# Minibinder variants against a YraN family protein

The target was a YraN family protein from Paracoccaceae.

Target sequence: MSGLVSYLSGLSAEQSVTMHYEARGCRTECQRWRGRHGEIDLITRDGADLVFVEVKKSKDFLRAAERVTRAQVQRIQATIFEFLEAQPNGQLTPFRFDVALVNAKGEMQIIENALAY

Starting minibinder: MRKFRKERLTKREQEEELRELRAEMREFAETMPPEDAIIEAWLLMVRFLAAYQDIDPEFEREIRAVFREVRKEVLARQ

A model of the two together, with the target as the first chain:
């Protein structure tokens, strides 16, 4: 794993996060999915659950986190529900929303289930 | 709470941070509509988690529990 991460260190933050989820056994559903309300950086599957991921890169994790605003969260929520309408179970589809923070060194901090119910 | 240090907080420091976090989230619940308060509390949790490098898993669980506690309180008022 560490050797693969070093080999791929030239990837964008979004690509690096995508590979992180794949290494954990998730199956990528879509990247940069654009709906009418906004865009989702990564949509992946963790077993039966859809996982919607917002990727933020900055100098450090706190500065990356500070780039997530209330307005953006509202747009992301609307975009998630738009995506779910096309799923076989609609709004009953199990899902979570994760925030992936990337610092200047390419290190990641995943805040899983950020809108936990 | 806005620390970028590599060192871990002591248990007393963790308890102080949790107390402050809870108070700030509850202030959102007192000063804005429920939906907005929940989003602001969530954003505060995200920033709080991001502020600590090499966070103790137990401390992370406590931070998340504070958010769920406040969210539950806000939803119960409706």
């Amino acid at each position: 794993m560490s050797g693969l991460v070093s080999y791929l260190s030239g990837l964008s933050a979004e690509q690096s996060v995508t590979m992180h989820y794949e290494a954990r056994g998730c199956r990528t559903e879509c990247q940069r999915w654009r709906g009418r309300h906004g865009e989702i950086d990564l949509i992946t599957r963790d077993g039966a659950d859809l996982v919607f991921v917002e990727v933020k890169k900055s100098k450090d994790f706190l500065r990356a986190a500070e780039r997530v605003t209330r307005a953006q969260v509202q747009r992301i929520q609307a975009t998630i529900f738009e995506f779910l309408e096309a799923q076989p179970n609609g709004q009953l589809t199990p899902f979570r929303f994760d925030v992936a923070l990337v610092n200047a060194k390419g290190e990641m901090q995943i805040i899983e289930n950020a809108l936990a119910y | 709470m806005r620390k970028f240090r590599k060192e871990r907080l002591t248990k007393r420091e963790q308890e102080e941070e949790l107390r402050e976090l809870r108070a700030e989230m509850r202030e959102f619940a007192e000063t804005m509509p429920p939906e907005d308060a929940i989003i602001e509390a969530w954003l505060l949790m995200v920033r709080f988690l991001a502020a600590y490098q090499d966070i103790d898993p137990e401390f992370e669980r406590e931070i998340r529990a504070v958010f769920r506690e406040v969210r539950k309180e806000v939803l119960a008022r409706q």

Every structure and binding outcome described here came from prediction, and none was measured.

## The second helix and its neighbors

The first variant changed I to D at position 39 and A to Y at position 50 of the starting design, the initial incumbent. Binder I39 had rested against target R70, V73 and Q74, and A50 against target F61. Predicted recognition of the target was far poorer, and the edits were dropped. Neither new residue could be placed reliably. Aspartate may have been too polar beside V73, or tyrosine too bulky beside F61, but the effects could not be separated.

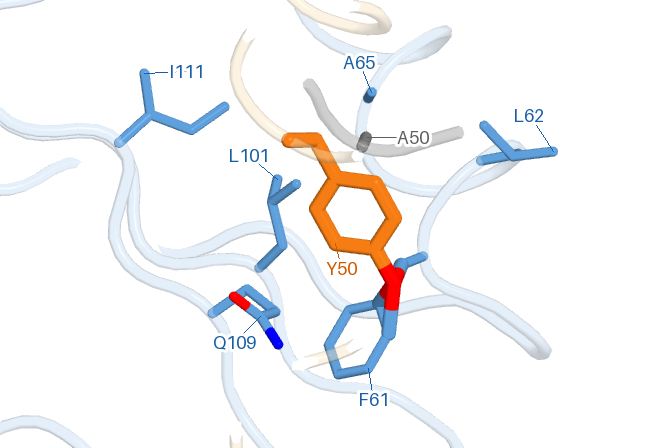
A to Y at position 50 near target F61, L62 and I111, with the old side chain gray, the new one orange and target residues blue. Each close-up shows one of several predicted models, with close polar atoms joined by dashes; the text goes by what most predictions agree on, which may be fewer bonds.

Next came L to A at position 49 and R to V at position 64. Binder L49 had lain against target I111 and made a backbone hydrogen bond to Q109, while R64 only grazed target I111, E112 and N113. This variant was predicted to be a worse binder than the incumbent and was set aside. A49 kept the hydrogen bond but lost I111, and V64 made no lasting contact. Binder M45 reached I111, and binder D54 met target F61 but also approached the like-charged E107. Lost leucine packing or that repulsion may have contributed.

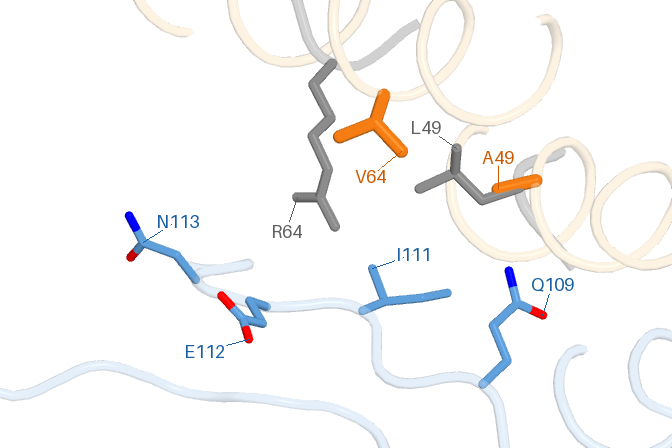
L to A at position 49 and R to V at position 64, with target Q109, I111, E112 and N113.

The third variant combined V to L at position 46 with E to R at position 60. Binder V46 had touched only target I111, and E60, in the third helix, had no stable contact. With these edits introduced, predicted binding improved, and both were carried forward. L46 reached target A65, V68 and V99 as well as I111, whereas R60 merely brushed Q109. Binder W42 exchanged its packing and hydrogen bond with target A114 for contact with N113. Better filling of a hydrophobic hollow by leucine was a plausible explanation, although neither edit was tried alone.

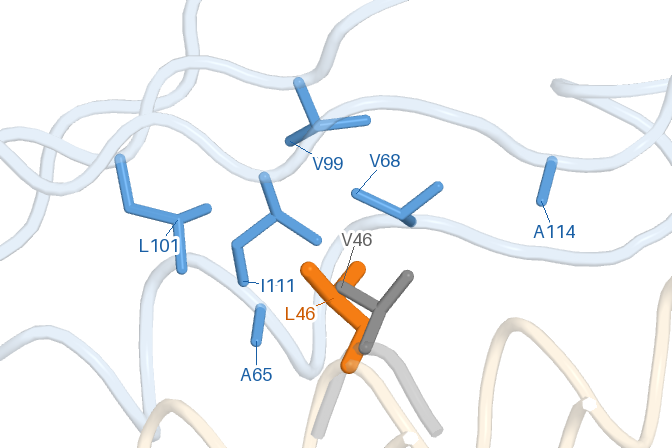
V to L at position 46, with target A65, V68, V99 and I111.

The binder was then changed by W to F at position 42, where tryptophan had lain against target F97, V99, N113 and L115. What followed was an enhancement of predicted binding, making this variant the incumbent. F42 contacted target V73, A114 and L115. In the third helix, binder R64 and R71 gained hydrogen bonds to the target backbone at N113 and L115, respectively, and F67 settled against L115. The smaller ring probably let the target's terminal loop fit more closely against both helices.

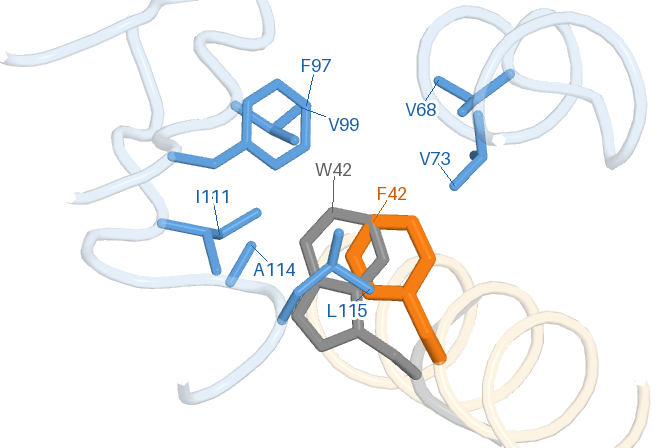
W to F at position 42, with target V73, F97, V99, A114 and L115.

## The contacts around target F61, R70 and L115

Another variant paired Q to P at position 53 with F to Y at position 67. Binder Q53, in the loop after the second helix, had touched target F61, and F67 had leaned on target L115 and A116. Together the edits yielded a much looser binder in the prediction and were not kept. P53 still touched F61, but Y67 traded its packing for a hydrogen bond to the backbone of target A114. Binder D36 gained a hydrogen bond to target Q74, while R64 lost its bond to N113. The added hydroxyl may have pulled the ring from a useful nonpolar contact, though it was not tested separately.

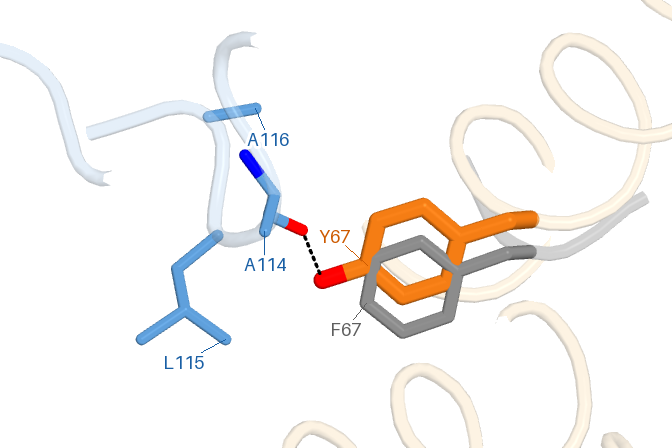
F to Y at position 67, with target A114, L115 and A116.

L to E at position 43 replaced a binder side chain that had nestled against target V68, T69 and R70. The edit was predicted to destabilize the complex severely, and the incumbent stood. No dependable placement emerged for E43. Despite the nearby positive charge of R70, this site appeared to need nonpolar packing, which a carboxylate would supply poorly while being costly to remove from water.

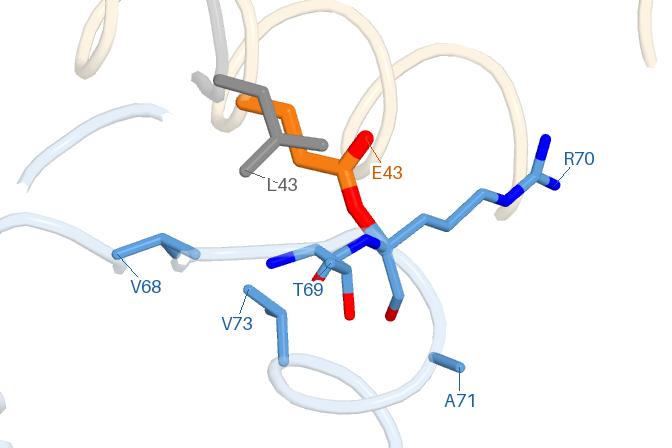
L to E at position 43, with target V68, T69, R70 and V73.

K to R at position 72 and R to A at position 77 altered third-helix residues that had no persistent target contact. In this variant, predicted recognition was intact, and the incumbent was retained. The replacements also stayed clear of the target, which probably explained why even removing a charge mattered little.

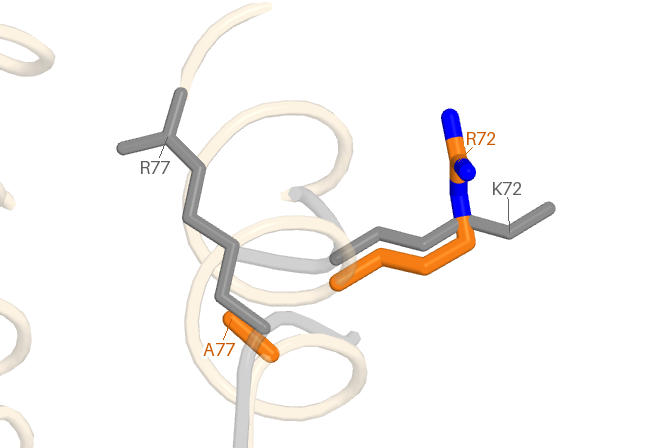
K to R at position 72 and R to A at position 77, with no target residue close enough to draw.

The next variant carried R to A at position 47 and R to K at position 64. Binder R47 had stretched along target L62 and E66, and R64 had hydrogen-bonded to the backbone of target E112 and N113. It was a worse predicted binder than the incumbent and was discarded. A47 only skimmed L62 and A65, and K64 made slight contact with I111 and E112 without the hydrogen bonds. Alanine lacked the reach of arginine, and lysine its branched set of hydrogen donors, so either loss could have mattered.

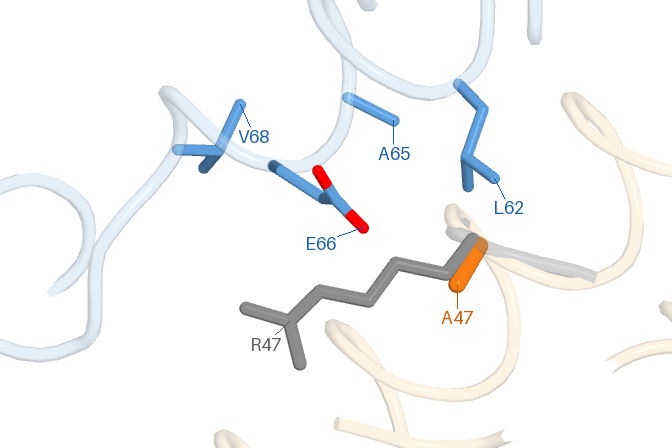
R to A at position 47, with target L62, A65, E66 and V68.

F to E at position 42 was tried with L to M at position 43. Binder F42 had contacted target V73, A114 and L115, and L43 had covered target V68, T69 and R70. When the pair was introduced, modelled binding weakened greatly, so neither was adopted. E42 shifted to L115 and A116, hydrogen-bonding to the backbone of A116, while M43 gave up V68 for V73. Binder R64 lost its bond to target N113, and F67 and R71 lost their hold on L115. A charge in this hydrophobic cluster seemed the likelier cause, but methionine's share remained unknown.

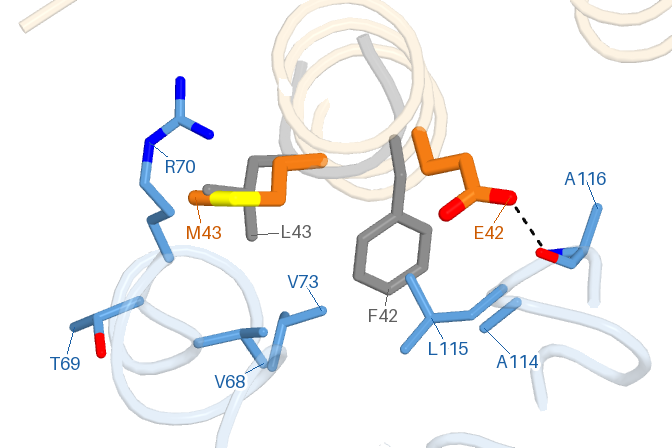
F to E at position 42 and L to M at position 43, with target V68, R70, V73, L115 and A116.

The binder was next changed by V in place of L at position 43, again facing target V68, T69 and R70. A large impairment of predicted binding followed, and leucine stayed. V43 scarcely reached V68, and binder R47, L49 and F67 lost contacts with target L62, Q109 and L115, respectively. Hydrophobicity alone was evidently insufficient: leucine's length and shape appeared to help seat the whole binder.

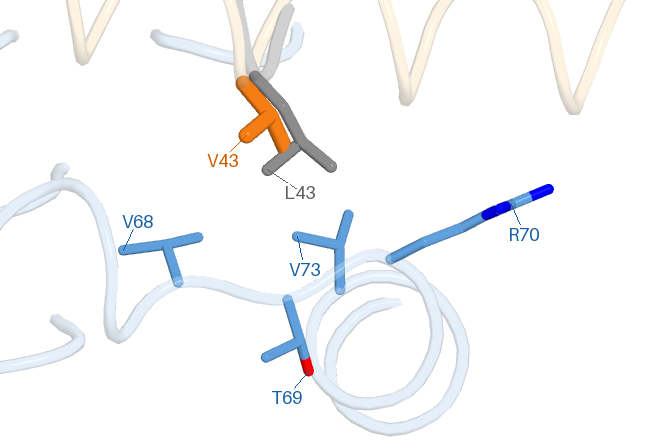
L to V at position 43, with target V68, T69, R70 and V73.

K to R at position 72 was then applied alone, at a binder site with no regular target partner. It yielded a predicted binder equivalent to the incumbent and was not taken up. R72 found no partner either, consistent with a conservative exchange outside the interface.

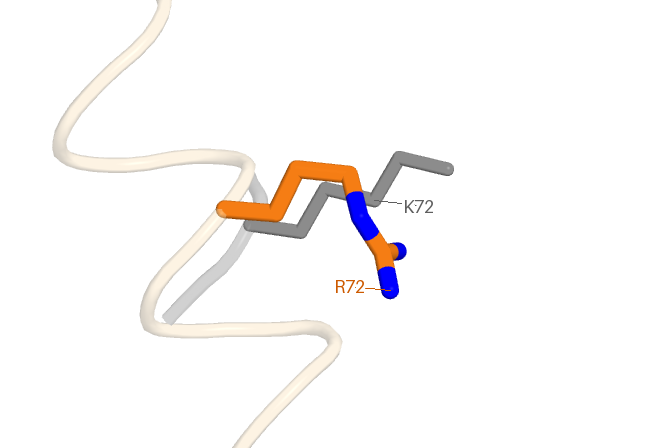
K to R at position 72, with no target residue within drawing range.

M to R at position 32 came with R to G at position 64. Binder M32, in the loop before the second helix, had grazed target R70, while R64 had bonded to the backbone of target E112 and N113. The computed outcome was a less stable complex, leaving the incumbent in place. R32 made no lasting contact, and G64 only brushed target Y117. Binder M45, L49 and R68 now met Y117, while F67 lost target L115. Removing the arginine may have let the target's tail rearrange, although a new positive charge near R70 could also have contributed.

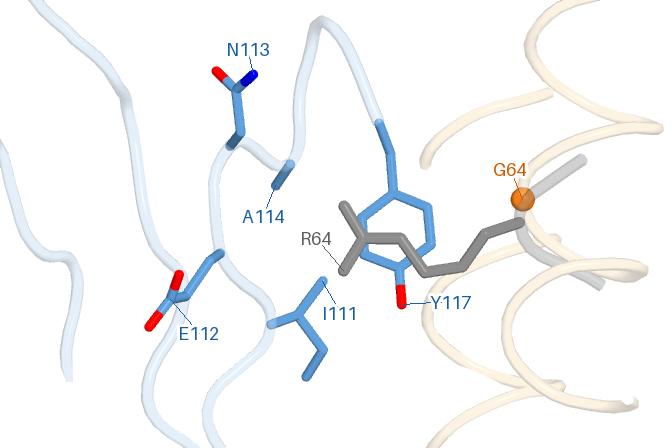
R to G at position 64, with target E112, N113 and Y117.

## The hydrophobic center and the binder's periphery

F to M at position 42 was combined with Q to P at position 53. Binder F42 had lain against target V73, A114 and L115, and Q53 against target F61. Predicted recognition was better in this variant, which became the incumbent. Both replacements kept those partners. Binder D36 gained a hydrogen bond to target Q74 and R47 reached target A65, although R64 lost its bond to N113. Flexible methionine may have fitted more easily, or proline may have steadied the loop. Proline's acceptability here also suggested that Y67 had caused the earlier setback.

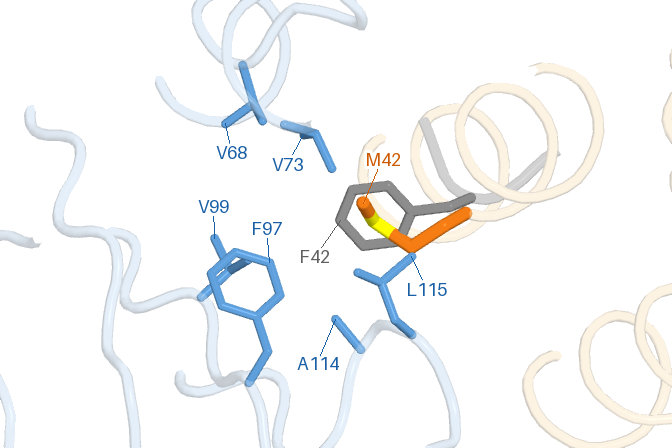
F to M at position 42, with target V73, A114 and L115.

P to V at position 53 then replaced the binder proline beside target F61. This variant was predicted to be about as good a binder as the incumbent, and proline remained. V53 touched both F61 and target Q109. Binder M1 picked up target E66, while R47 lost A65. Proline's rigidity therefore seemed unnecessary for this contact.

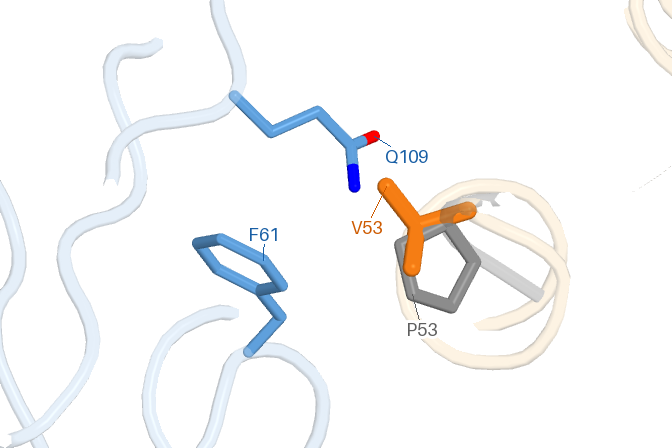
P to V at position 53, with target F61 and Q109.

L to E at position 43 was revisited in the current incumbent, where leucine still covered target V68, T69 and R70. Its introduction weakened predicted binding, and it was dropped. E43 touched T69 and hydrogen-bonded to the backbone of R70, but V68 was lost, as was the contact between binder R47 and target A65. The penalty was smaller than before, yet a polar bond apparently could not replace leucine's packing.

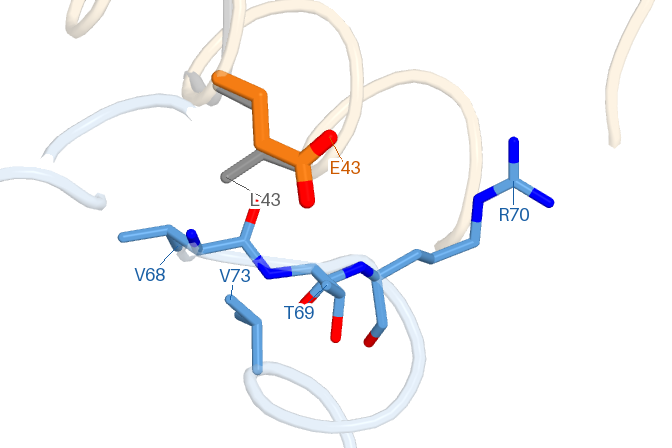
L to E at position 43, beside target V68, T69 and R70.

This incumbent was also changed by K to R at position 72, which still lacked a target partner. No net effect on binding was predicted, and lysine was retained. R72 stayed out of the interface, and a new contact between binder R68 and target A116 brought no evident benefit.

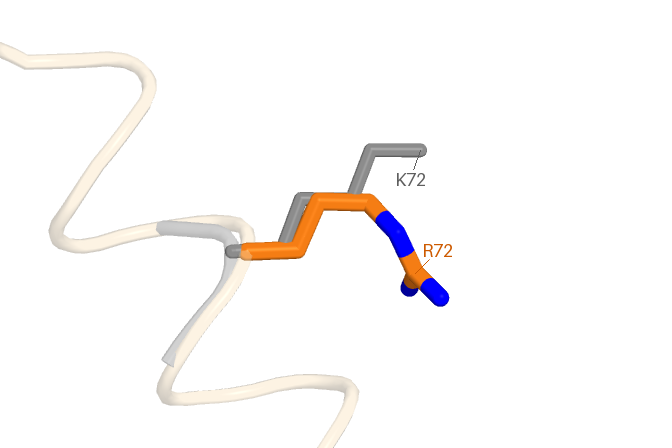
K to R at position 72, with no target residue near enough to show.

E to G at position 35 removed a second-helix side chain that had made no stable target contact. It yielded a binder computed to match the incumbent and was not carried forward. G35 made no contact either, and glycine's tendency to loosen helices had no apparent consequence.

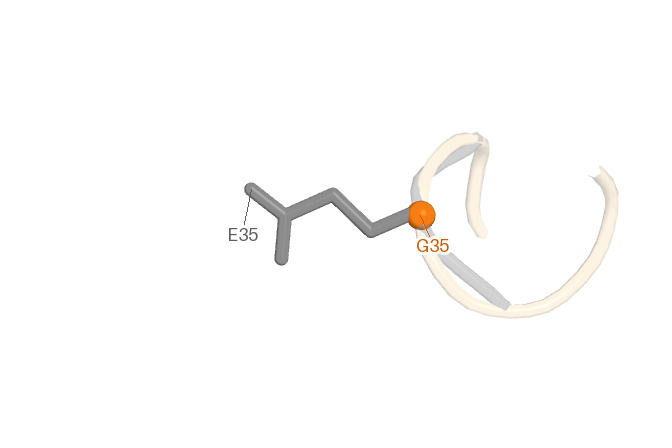
E to G at position 35, with no target residue close enough to draw.

V to L at position 66 enlarged a third-helix residue that had not consistently touched the target. The edit left the modelled complex about as stable as before, and the incumbent stood. L66 likewise stayed off the target, so its extra bulk probably had little to act on.

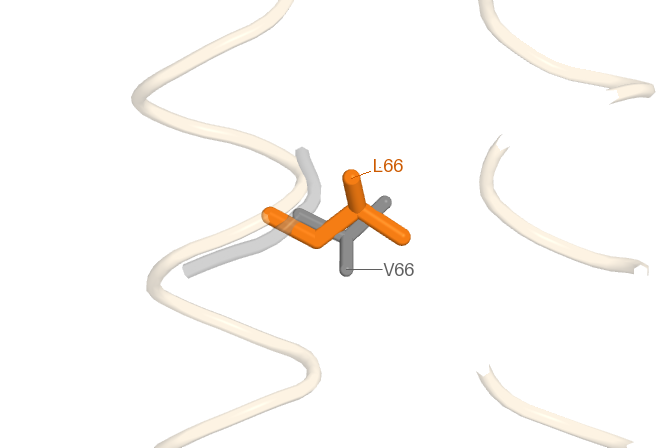
V to L at position 66, with no target residue within drawing range.

## The resulting interface

The best design carried W to M at position 42, V to L at position 46, Q to P at position 53 and E to R at position 60. It was predicted to bind far better than the starting design, with a confidently modelled interface.

Final sequence: MRKFRKERLTKREQEEELRELRAEMREFAETMPPEDAIIEAMLLMLRFLAAYPDIDPEFRREIRAVFREVRKEVLARQ

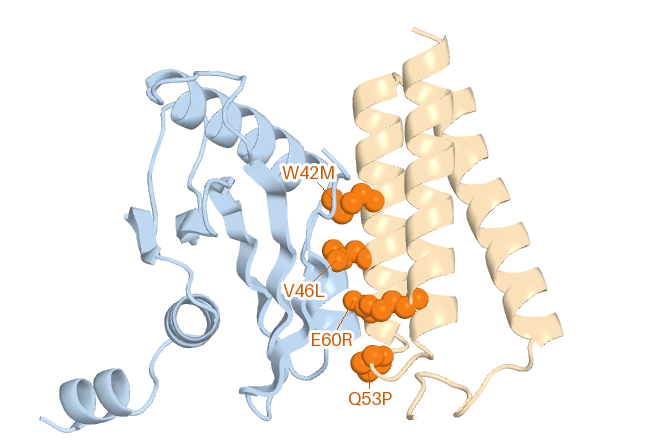
The whole final complex, with the target pale blue, the binder pale orange and side chains that differ from the start as orange spheres.

The predictions favored a well-fitted nonpolar face on the binder's second helix. Leucine at position 43, against target V68, T69 and R70, was the clearest requirement. The best design also had leucine at 46, reaching target A65, V68, V99 and I111, and methionine at 42, against V73, A114 and L115. At 42, phenylalanine was preferred to the larger tryptophan.

Around that center, the predictions supported keeping binder I39 against target V73, L49 against I111, a small A50 beside F61, R47 along L62 and E66, and R64 and F67 on the terminal stretch, though this evidence came from paired edits. Binder D36 and E40 formed salt bridges with target R70, and R71 bonded to the backbone of L115 and A116, but none was edited. Proline and valine served equally at 53, and binder positions 35, 66, 72 and 77 tolerated the edits tried.

The predictions argued against glutamate or a shorter side chain at 43. More tentatively, they disfavored acidic residues at 39 and 42, tyrosine at 50 or 67, and loss of the arginines at 47 and 64.